# Editing a minibinder against SdpR

The target is the transcriptional repressor SdpR.

Target sequence: MLLTKNLNYDIIHLDEYLNKVGDKLSIQQTLKAISDPSRREILDLLKSGAKTAGEIGQHFEATGATISHHLSVLKSAGLIIDEKKGKFIYYELNMTVFQEILSWITAFTGGDQNE

Starting minibinder sequence: SEEAEELIDEAVDTFQEKVEEAKEEYRASGGGSDEELQKFIQELFFIFIDAVLKFLDKLDALGLPDEGSEEALQRLIIQLLIRFREAFQEILNN

Here is the predicted structure of the unmutated complex.
């Protein structure tokens, strides 16, 4: 169909865009990080807000060291960020990376009044 | 593979359904305020994240991609994202 987008162009453009948006995020590193079902469950838990490693660990029958390893892998991939608040470290989704990807998908440029 | 393409189709249908529901909730709230728009955008983020994670869980359950290479998985995820863009643009142009 002449009216459809060129699939190869879109693939090249998206890959280049993802490589530009973060020093810590590459498609290969991201794919490795989310290939583990436990790490995917951690990401799902963080949709509801920032959590400490202890709060995350309550959802698993894993050691604290195992949870810390998963968090380290997710953080190295740029999928989560951490912030120290008092005595505890809180982990949350890296919304900047997800916002950039979603902006590309939606072609969203801000306030959409008539769609 | 045909199985992976069927999973992509399923994920896109679910994504489209959820985005249409979010759009109707936005319209029903009156729309147009910054607070209502922010809630809509945030819901889109969670619909997107959920769709990608569920797609990957389903691929794992079927042992896909057959090759097991990161390149094959990367191509499937990129295909999914392009399909999400097409679906989203169709919803907005409706």

Every structure and binding outcome here is a computed prediction, not a measurement.

## Ile49Leu

Problem: Ile49, on the binder's second helix, rests against target Phe98. What happens when it becomes leucine?

Solution: Predicted binding is greatly improved, and this variant becomes the incumbent, the design on which further edits are made. Leu49 keeps target Phe98 and adds Lys47 and Leu93, while binder Phe45 and Arg75 gain target Leu93 and Leu7, respectively. Leucine branches farther from the backbone than isoleucine, which probably places its bulk better in this patch.

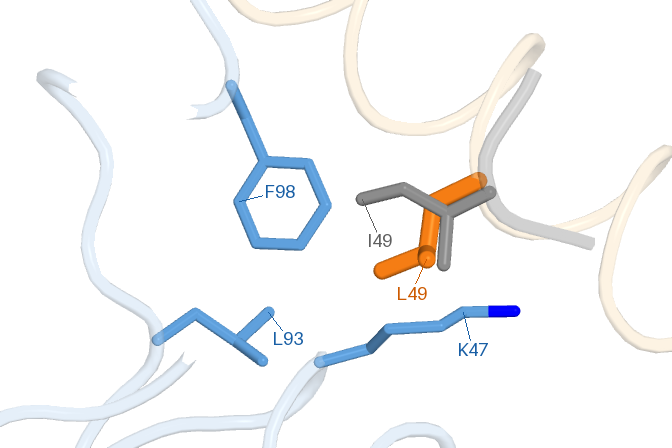
Ile49Leu, with the old side chain in gray, the new one in orange, and target Lys47, Leu93 and Phe98 in blue. These views use one predicted model apiece and draw its polar contacts as dashes; the discussion ignores those that don't recur across predictions.

## Glu86Arg

Problem: Glu86, on the binder's third helix, has no lasting contact with the target. Does reversing its charge matter?

Solution: Predicted binding is essentially unchanged, so the incumbent stays. Arg86 forms a salt bridge with target Asp10, while binder Arg75 loses target Leu7. An exposed charge pair competes with water and may add little.

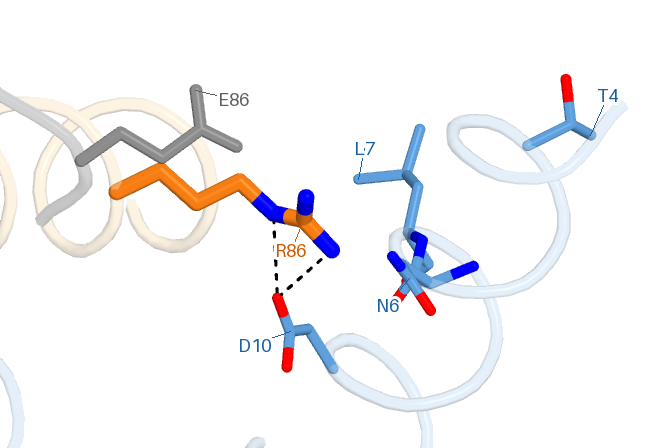
Glu86Arg beside target Asn6, Leu7 and Asp10.

## Phe46Leu and Leu49Gly

Problem: On helix 2, binder Phe46 touches target Lys47, and binder Leu49 meets target Lys47, Leu93 and Phe98. What follows from shrinking both?

Solution: The variant is far less likely to bind, by the model, and is dropped. It cannot be placed reliably on the target. Glycine removes a side chain and tends to loosen helices, a plausible cause, though neither edit is tested alone.

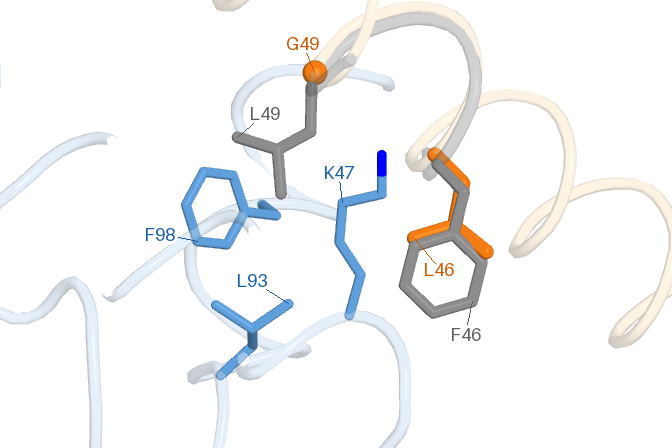
Phe46Leu and Leu49Gly overlaid on the earlier pose, with target Lys47, Leu93 and Phe98.

## Asp60Met and Ile78Met

Problem: Binder Asp60, on helix 2, forms a salt bridge with target Arg40, and binder Ile78, on helix 3, touches target Leu7 and Ile11. How does methionine fare at both sites?

Solution: The modelled interface deteriorates sharply, and the incumbent stands. Met60 meets target Ser35, Met78 meets target Ile11 and Leu14, and binder Leu53 loses target Asp44. Giving up the salt bridge may be the cost, but either edit could be responsible.

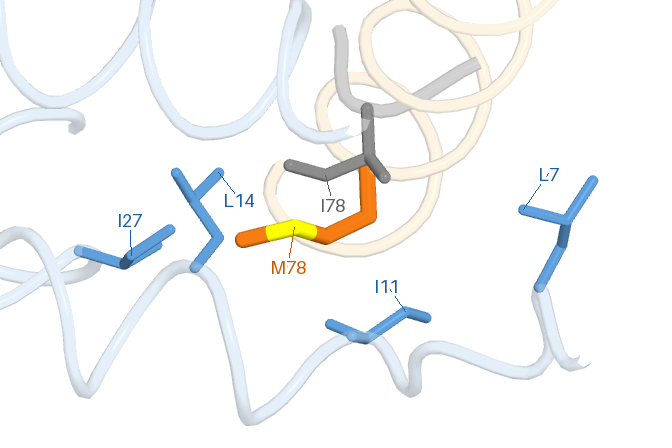
Ile78Met among target Leu7, Ile11, Leu14 and Ile27.

## Leu56Met and Glu86Arg

Problem: Binder Leu56, on helix 2, lies against target Ile34 and Arg40, while binder Glu86 has no regular partner. What does methionine do alongside the charge reversal?

Solution: The modelled interface improves, and both edits carry forward. The binder shifts on the target, yet Met56 keeps the same neighbors and Arg86 holds no stable contact. Since Glu86Arg alone is neutral, the gain probably involves the flexible methionine, by itself or in combination. The contacts do not show how.

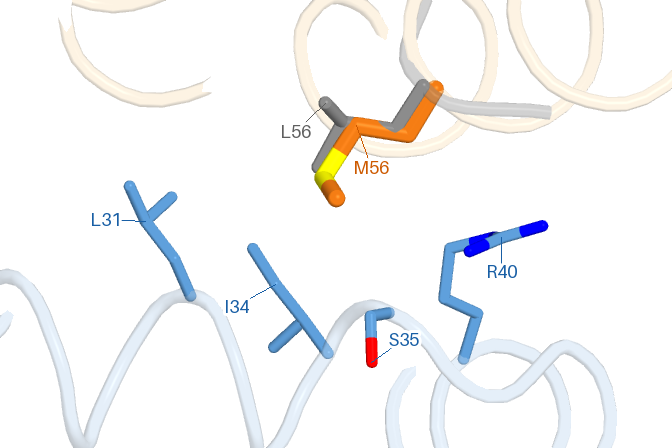
Leu56Met near target Leu31, Ile34, Ser35 and Arg40, with the old binder overlaid on the new pose.

## Ile78Lys and Phe88Tyr

Problem: On helix 3, binder Ile78 now lacks a steady partner, while binder Phe88 sits against target Ile105 and Thr106. What if both become more polar?

Solution: Predicted binding is greatly reduced, and neither edit is kept. In a shifted pose, Lys78 only grazes target Gln113, and Tyr88 has no lasting contact. Binder Leu44 loses target Leu102, and binder Phe48 loses target Ile101 and Ile105. That lost hydrophobic packing probably matters, whichever edit causes it.

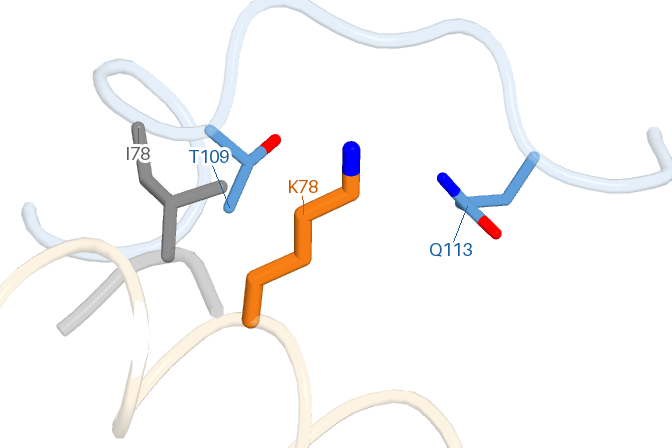
Ile78Lys near target Thr109 and Gln113, with the old binder overlaid on the new pose.

## Phe45Glu and Leu49Val

Problem: On helix 2, binder Phe45 touches target Met95, Phe98 and Leu102, and binder Leu49 touches target Lys47 and Phe98. How do an acid and a shorter side chain compare?

Solution: Predicted binding stays about the same, as does the choice of incumbent. The pose moves, with Glu45 hydrogen bonding to target Gln99 and touching Leu102, while Val49 meets target Met95 and Phe98. The edits could each be neutral or could offset one another.

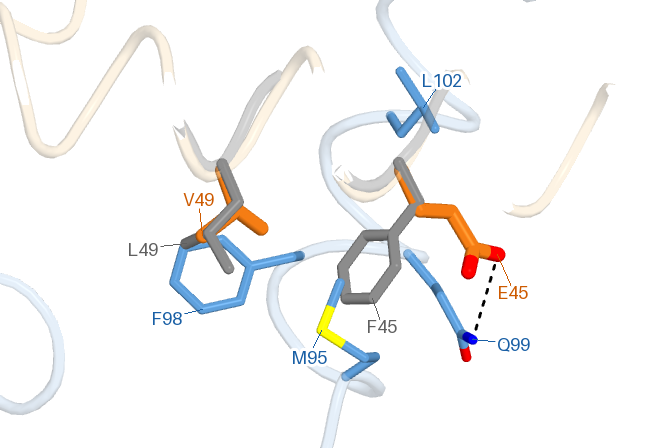
Phe45Glu and Leu49Val overlaid on the new pose, with target Met95, Phe98, Gln99 and Leu102.

## Phe88Tyr

Problem: Binder Phe88 leans on target Ile105 and Thr106. What does adding a hydroxyl to its ring do on its own?

Solution: By the model, this variant is much less likely to bind, so it is set aside. The binder repositions, and Tyr88 hydrogen bonds to the backbone of target Ile11 and Ile12 while touching Ile11 and Leu14. Binder Leu44 and Phe48 again lose hydrophobic contacts. The hydroxyl appears to favor poses that sacrifice this packing.

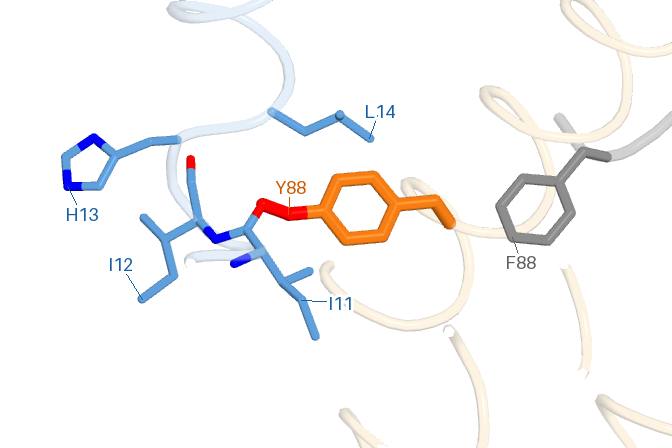
Phe88Tyr overlaid on the new pose, with target Ile11, Ile12, His13 and Leu14.

## Val52Ile and Phe88Tyr

Problem: Binder Val52, on helix 2, just brushes target Ile34. What happens if it grows while tyrosine replaces binder Phe88 beside target Ile105 and Thr106?

Solution: The modelled interface deteriorates badly, leaving the incumbent in place. Ile52 still only brushes its neighbor. Tyr88 retains target Ile105, but the pose shifts, and binder Leu44, Phe48 and Leu49 all lose contacts. The extra bulk and new contacts elsewhere apparently cannot offset the tyrosine.

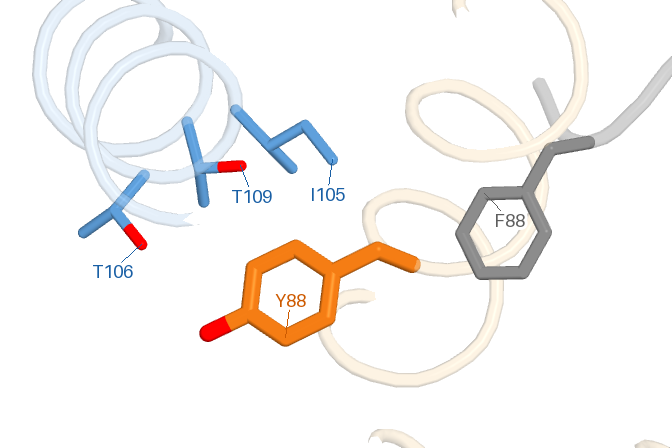
Phe88Tyr overlaid on the new pose, with target Ile105, Thr106 and Thr109.

## Leu49Val

Problem: Binder Leu49 spans target Lys47 and Phe98. How does valine do as the only edit?

Solution: Predicted binding is sharply reduced, and leucine stays. Val49 makes no consistent contact, probably because it is too short. The same edit is tolerated alongside Phe45Glu, which suggests that the glutamate compensates for it.

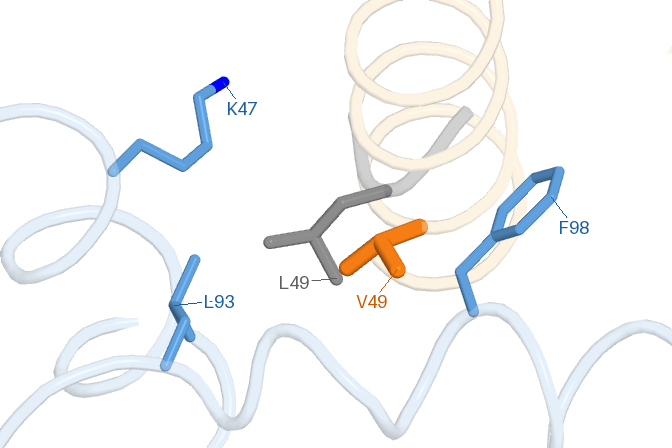
Leu49Val facing target Lys47, Leu93 and Phe98.

## Phe45Glu and Ile82Val

Problem: Binder Phe45 contacts target Met95, Phe98 and Leu102, while binder Ile82, on helix 3, has no stable partner. What do glutamate and valine bring?

Solution: This variant is more likely to bind, by the model, and becomes the incumbent. Glu45 hydrogen bonds to target Gln99 and keeps Leu102, while Val82 skims target Trp104. Binder Leu49, Met56 and Leu81 gain target Met95, Ser35 and Ile101, respectively. Glutamate suits a glutamine partner, and its earlier compensation suggests it helps here too, although Val82 may contribute.

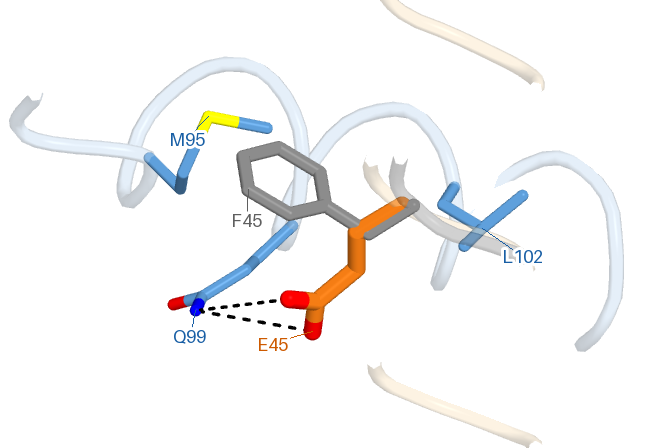
Phe45Glu overlaid on the new pose, with target Met95, Gln99 and Leu102.

## Ile78Ala and Leu92Phe

Problem: Binder Ile78 now touches target Ile11, and binder Leu92, late in helix 3, has no persistent contact. What comes of shrinking one and enlarging the other?

Solution: There is little change in predicted binding, and the edits are not kept. Ala78 still reaches target Ile11, and Phe92 finds no steady partner. Hydrophobic bulk at binder position 78 seems dispensable in this pose.

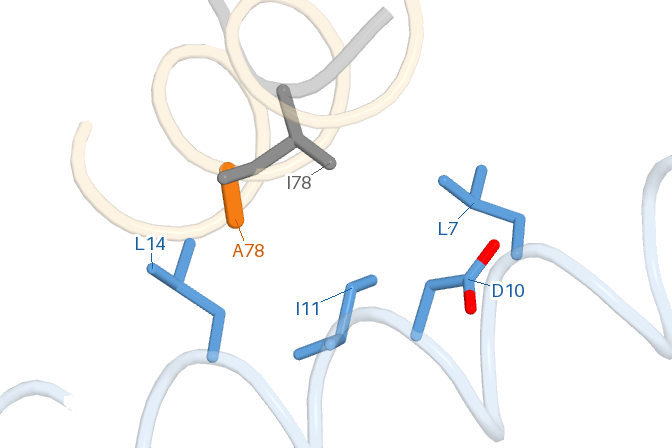
Ile78Ala beside target Leu7, Asp10, Ile11 and Leu14.

## Asp50Ser and Ile78Lys

Problem: Binder Asp50, on helix 2, pairs with target Lys47 but also sits near negatively charged target Asp44. Binder Ile78 touches target Ile11. What if one site loses a charge and the other gains one?

Solution: Predicted binding is improved, making this the incumbent. Ser50 hydrogen bonds to target Lys47, presumably easing repulsion from Asp44. Lys78 lies along target Leu14 and forms a salt bridge with Asp15, a partner it does not reach when combined with Phe88Tyr. Binder Glu70 and Arg85 gain hydrogen bonds to target Gln28 and His13, respectively. Both edits plausibly match the local charges better, but their shares are unknown.

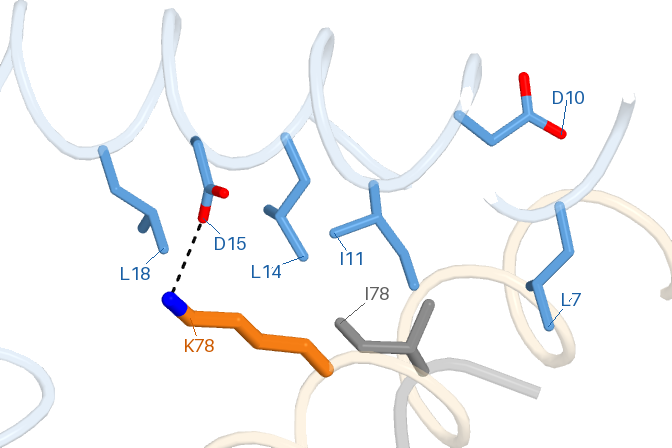
Ile78Lys with target Ile11, Leu14, Asp15 and Leu18.

## Phe88Trp and Asn93His

Problem: Binder Phe88 now rests on target Thr106, and binder Asn93, near the chain's end, has no regular contact. How do a larger ring and a histidine fare?

Solution: The modelled interface deteriorates greatly, and the incumbent holds. Trp88 meets target Ile11 and Ile105, and His93 grazes target Asn8. Binder Glu70 loses its hydrogen bond to target Gln28, and binder Val82 loses target Leu7 and Ile11. The bulky ring may disturb helix 3, though its effect is not isolated.

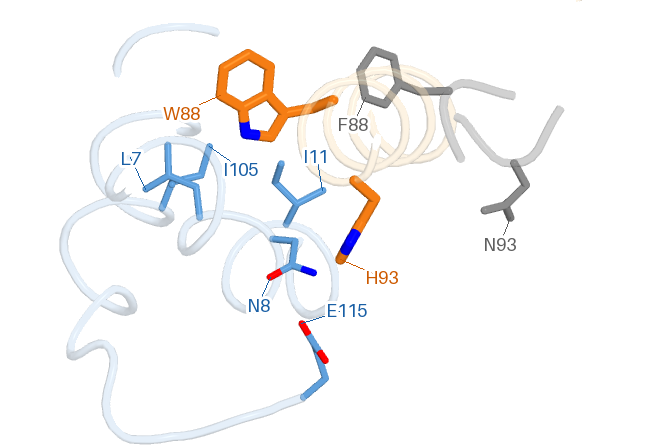
Phe88Trp and Asn93His overlaid on the new pose, with target Leu7, Asn8, Ile11 and Ile105.

## Ser50Leu and Arg85Leu

Problem: Binder Ser50 hydrogen bonds to target Lys47. Binder Arg85, on helix 3, hydrogen bonds to target His13 and lies against Trp104 and Ile105. What does leucine do at both positions?

Solution: Binding becomes far less likely, by the model, and the variant is discarded. No dependable bound arrangement emerges. Leucine's side chain can make neither hydrogen bond, a possible cause at either site.

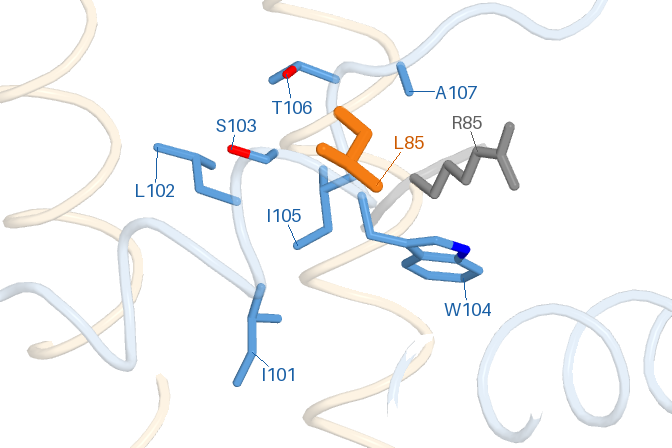
Arg85Leu overlaid on the earlier pose, with target Ile101, Trp104 and Ile105.

## Glu70Asp and Phe88Lys

Problem: Binder Glu70, on helix 3, hydrogen bonds to target Gln28 and pairs with Lys32, while binder Phe88 touches target Thr106. What follows from shortening the acid and swapping the ring for lysine?

Solution: Predicted binding is heavily reduced, so the incumbent remains. The model finds no convincing placement for the variant. Aspartate may fall short of its partners, or lysine may suit the ring's site poorly.

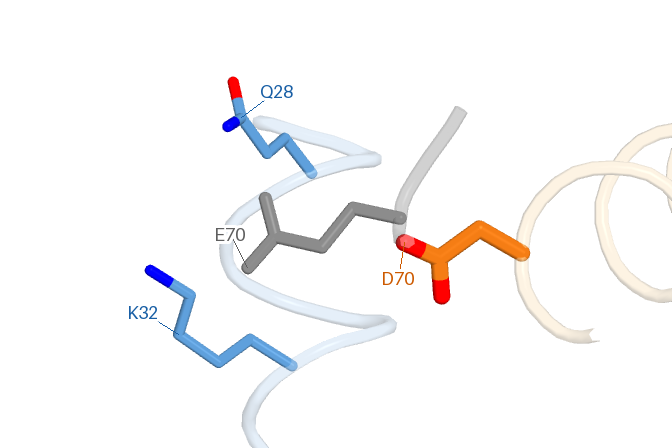
Glu70Asp overlaid on the earlier pose, with target Gln28 and Lys32.

## The resulting design

The best design carries Phe45Glu, Ile49Leu, Asp50Ser, Leu56Met, Ile78Lys, Ile82Val and Glu86Arg. Its modelled interface is confident, and predicted binding is greatly improved over the start.

Final sequence: SEEAEELIDEAVDTFQEKVEEAKEEYRASGGGSDEELQKFIQELEFIFLSAVLKFMDKLDALGLPDEGSEEALQRLIKQLLVRFRRAFQEILNN

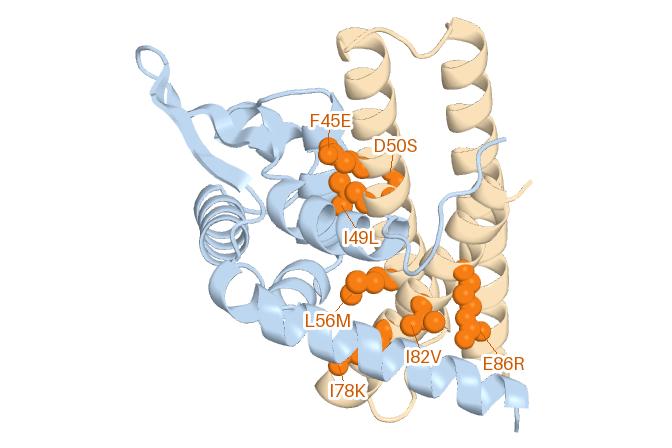
The final complex, with the target in pale blue, the binder in pale orange and the changed side chains as orange spheres.

## What SdpR wants from a binder

On binder helix 2, the predictions favor hydrophobic Phe48 and Leu49 against the target patch from Met95 to Ile105, with Leu49 the best-supported single edit. Nearby they favor polar partners: Glu45 for target Gln99 and neutral Ser50 for target Lys47. Binder Leu53 and Met56 flank target Arg40, whose charge is met by binder Asp57 and Asp60.

On binder helix 3, they favor Phe88 against target Thr106, along with long charged side chains: Glu70 for target Gln28 and Lys32, Lys78 for target Asp15, and Arg85 for target His13 and Trp104. The evidence for these charged residues comes from paired edits.

The predictions argue against shortening binder Leu49 or putting tyrosine at position 88. Paired edits also caution against tryptophan or lysine there, and against trading the polar contacts of binder positions 50, 60 and 85 for hydrophobic side chains.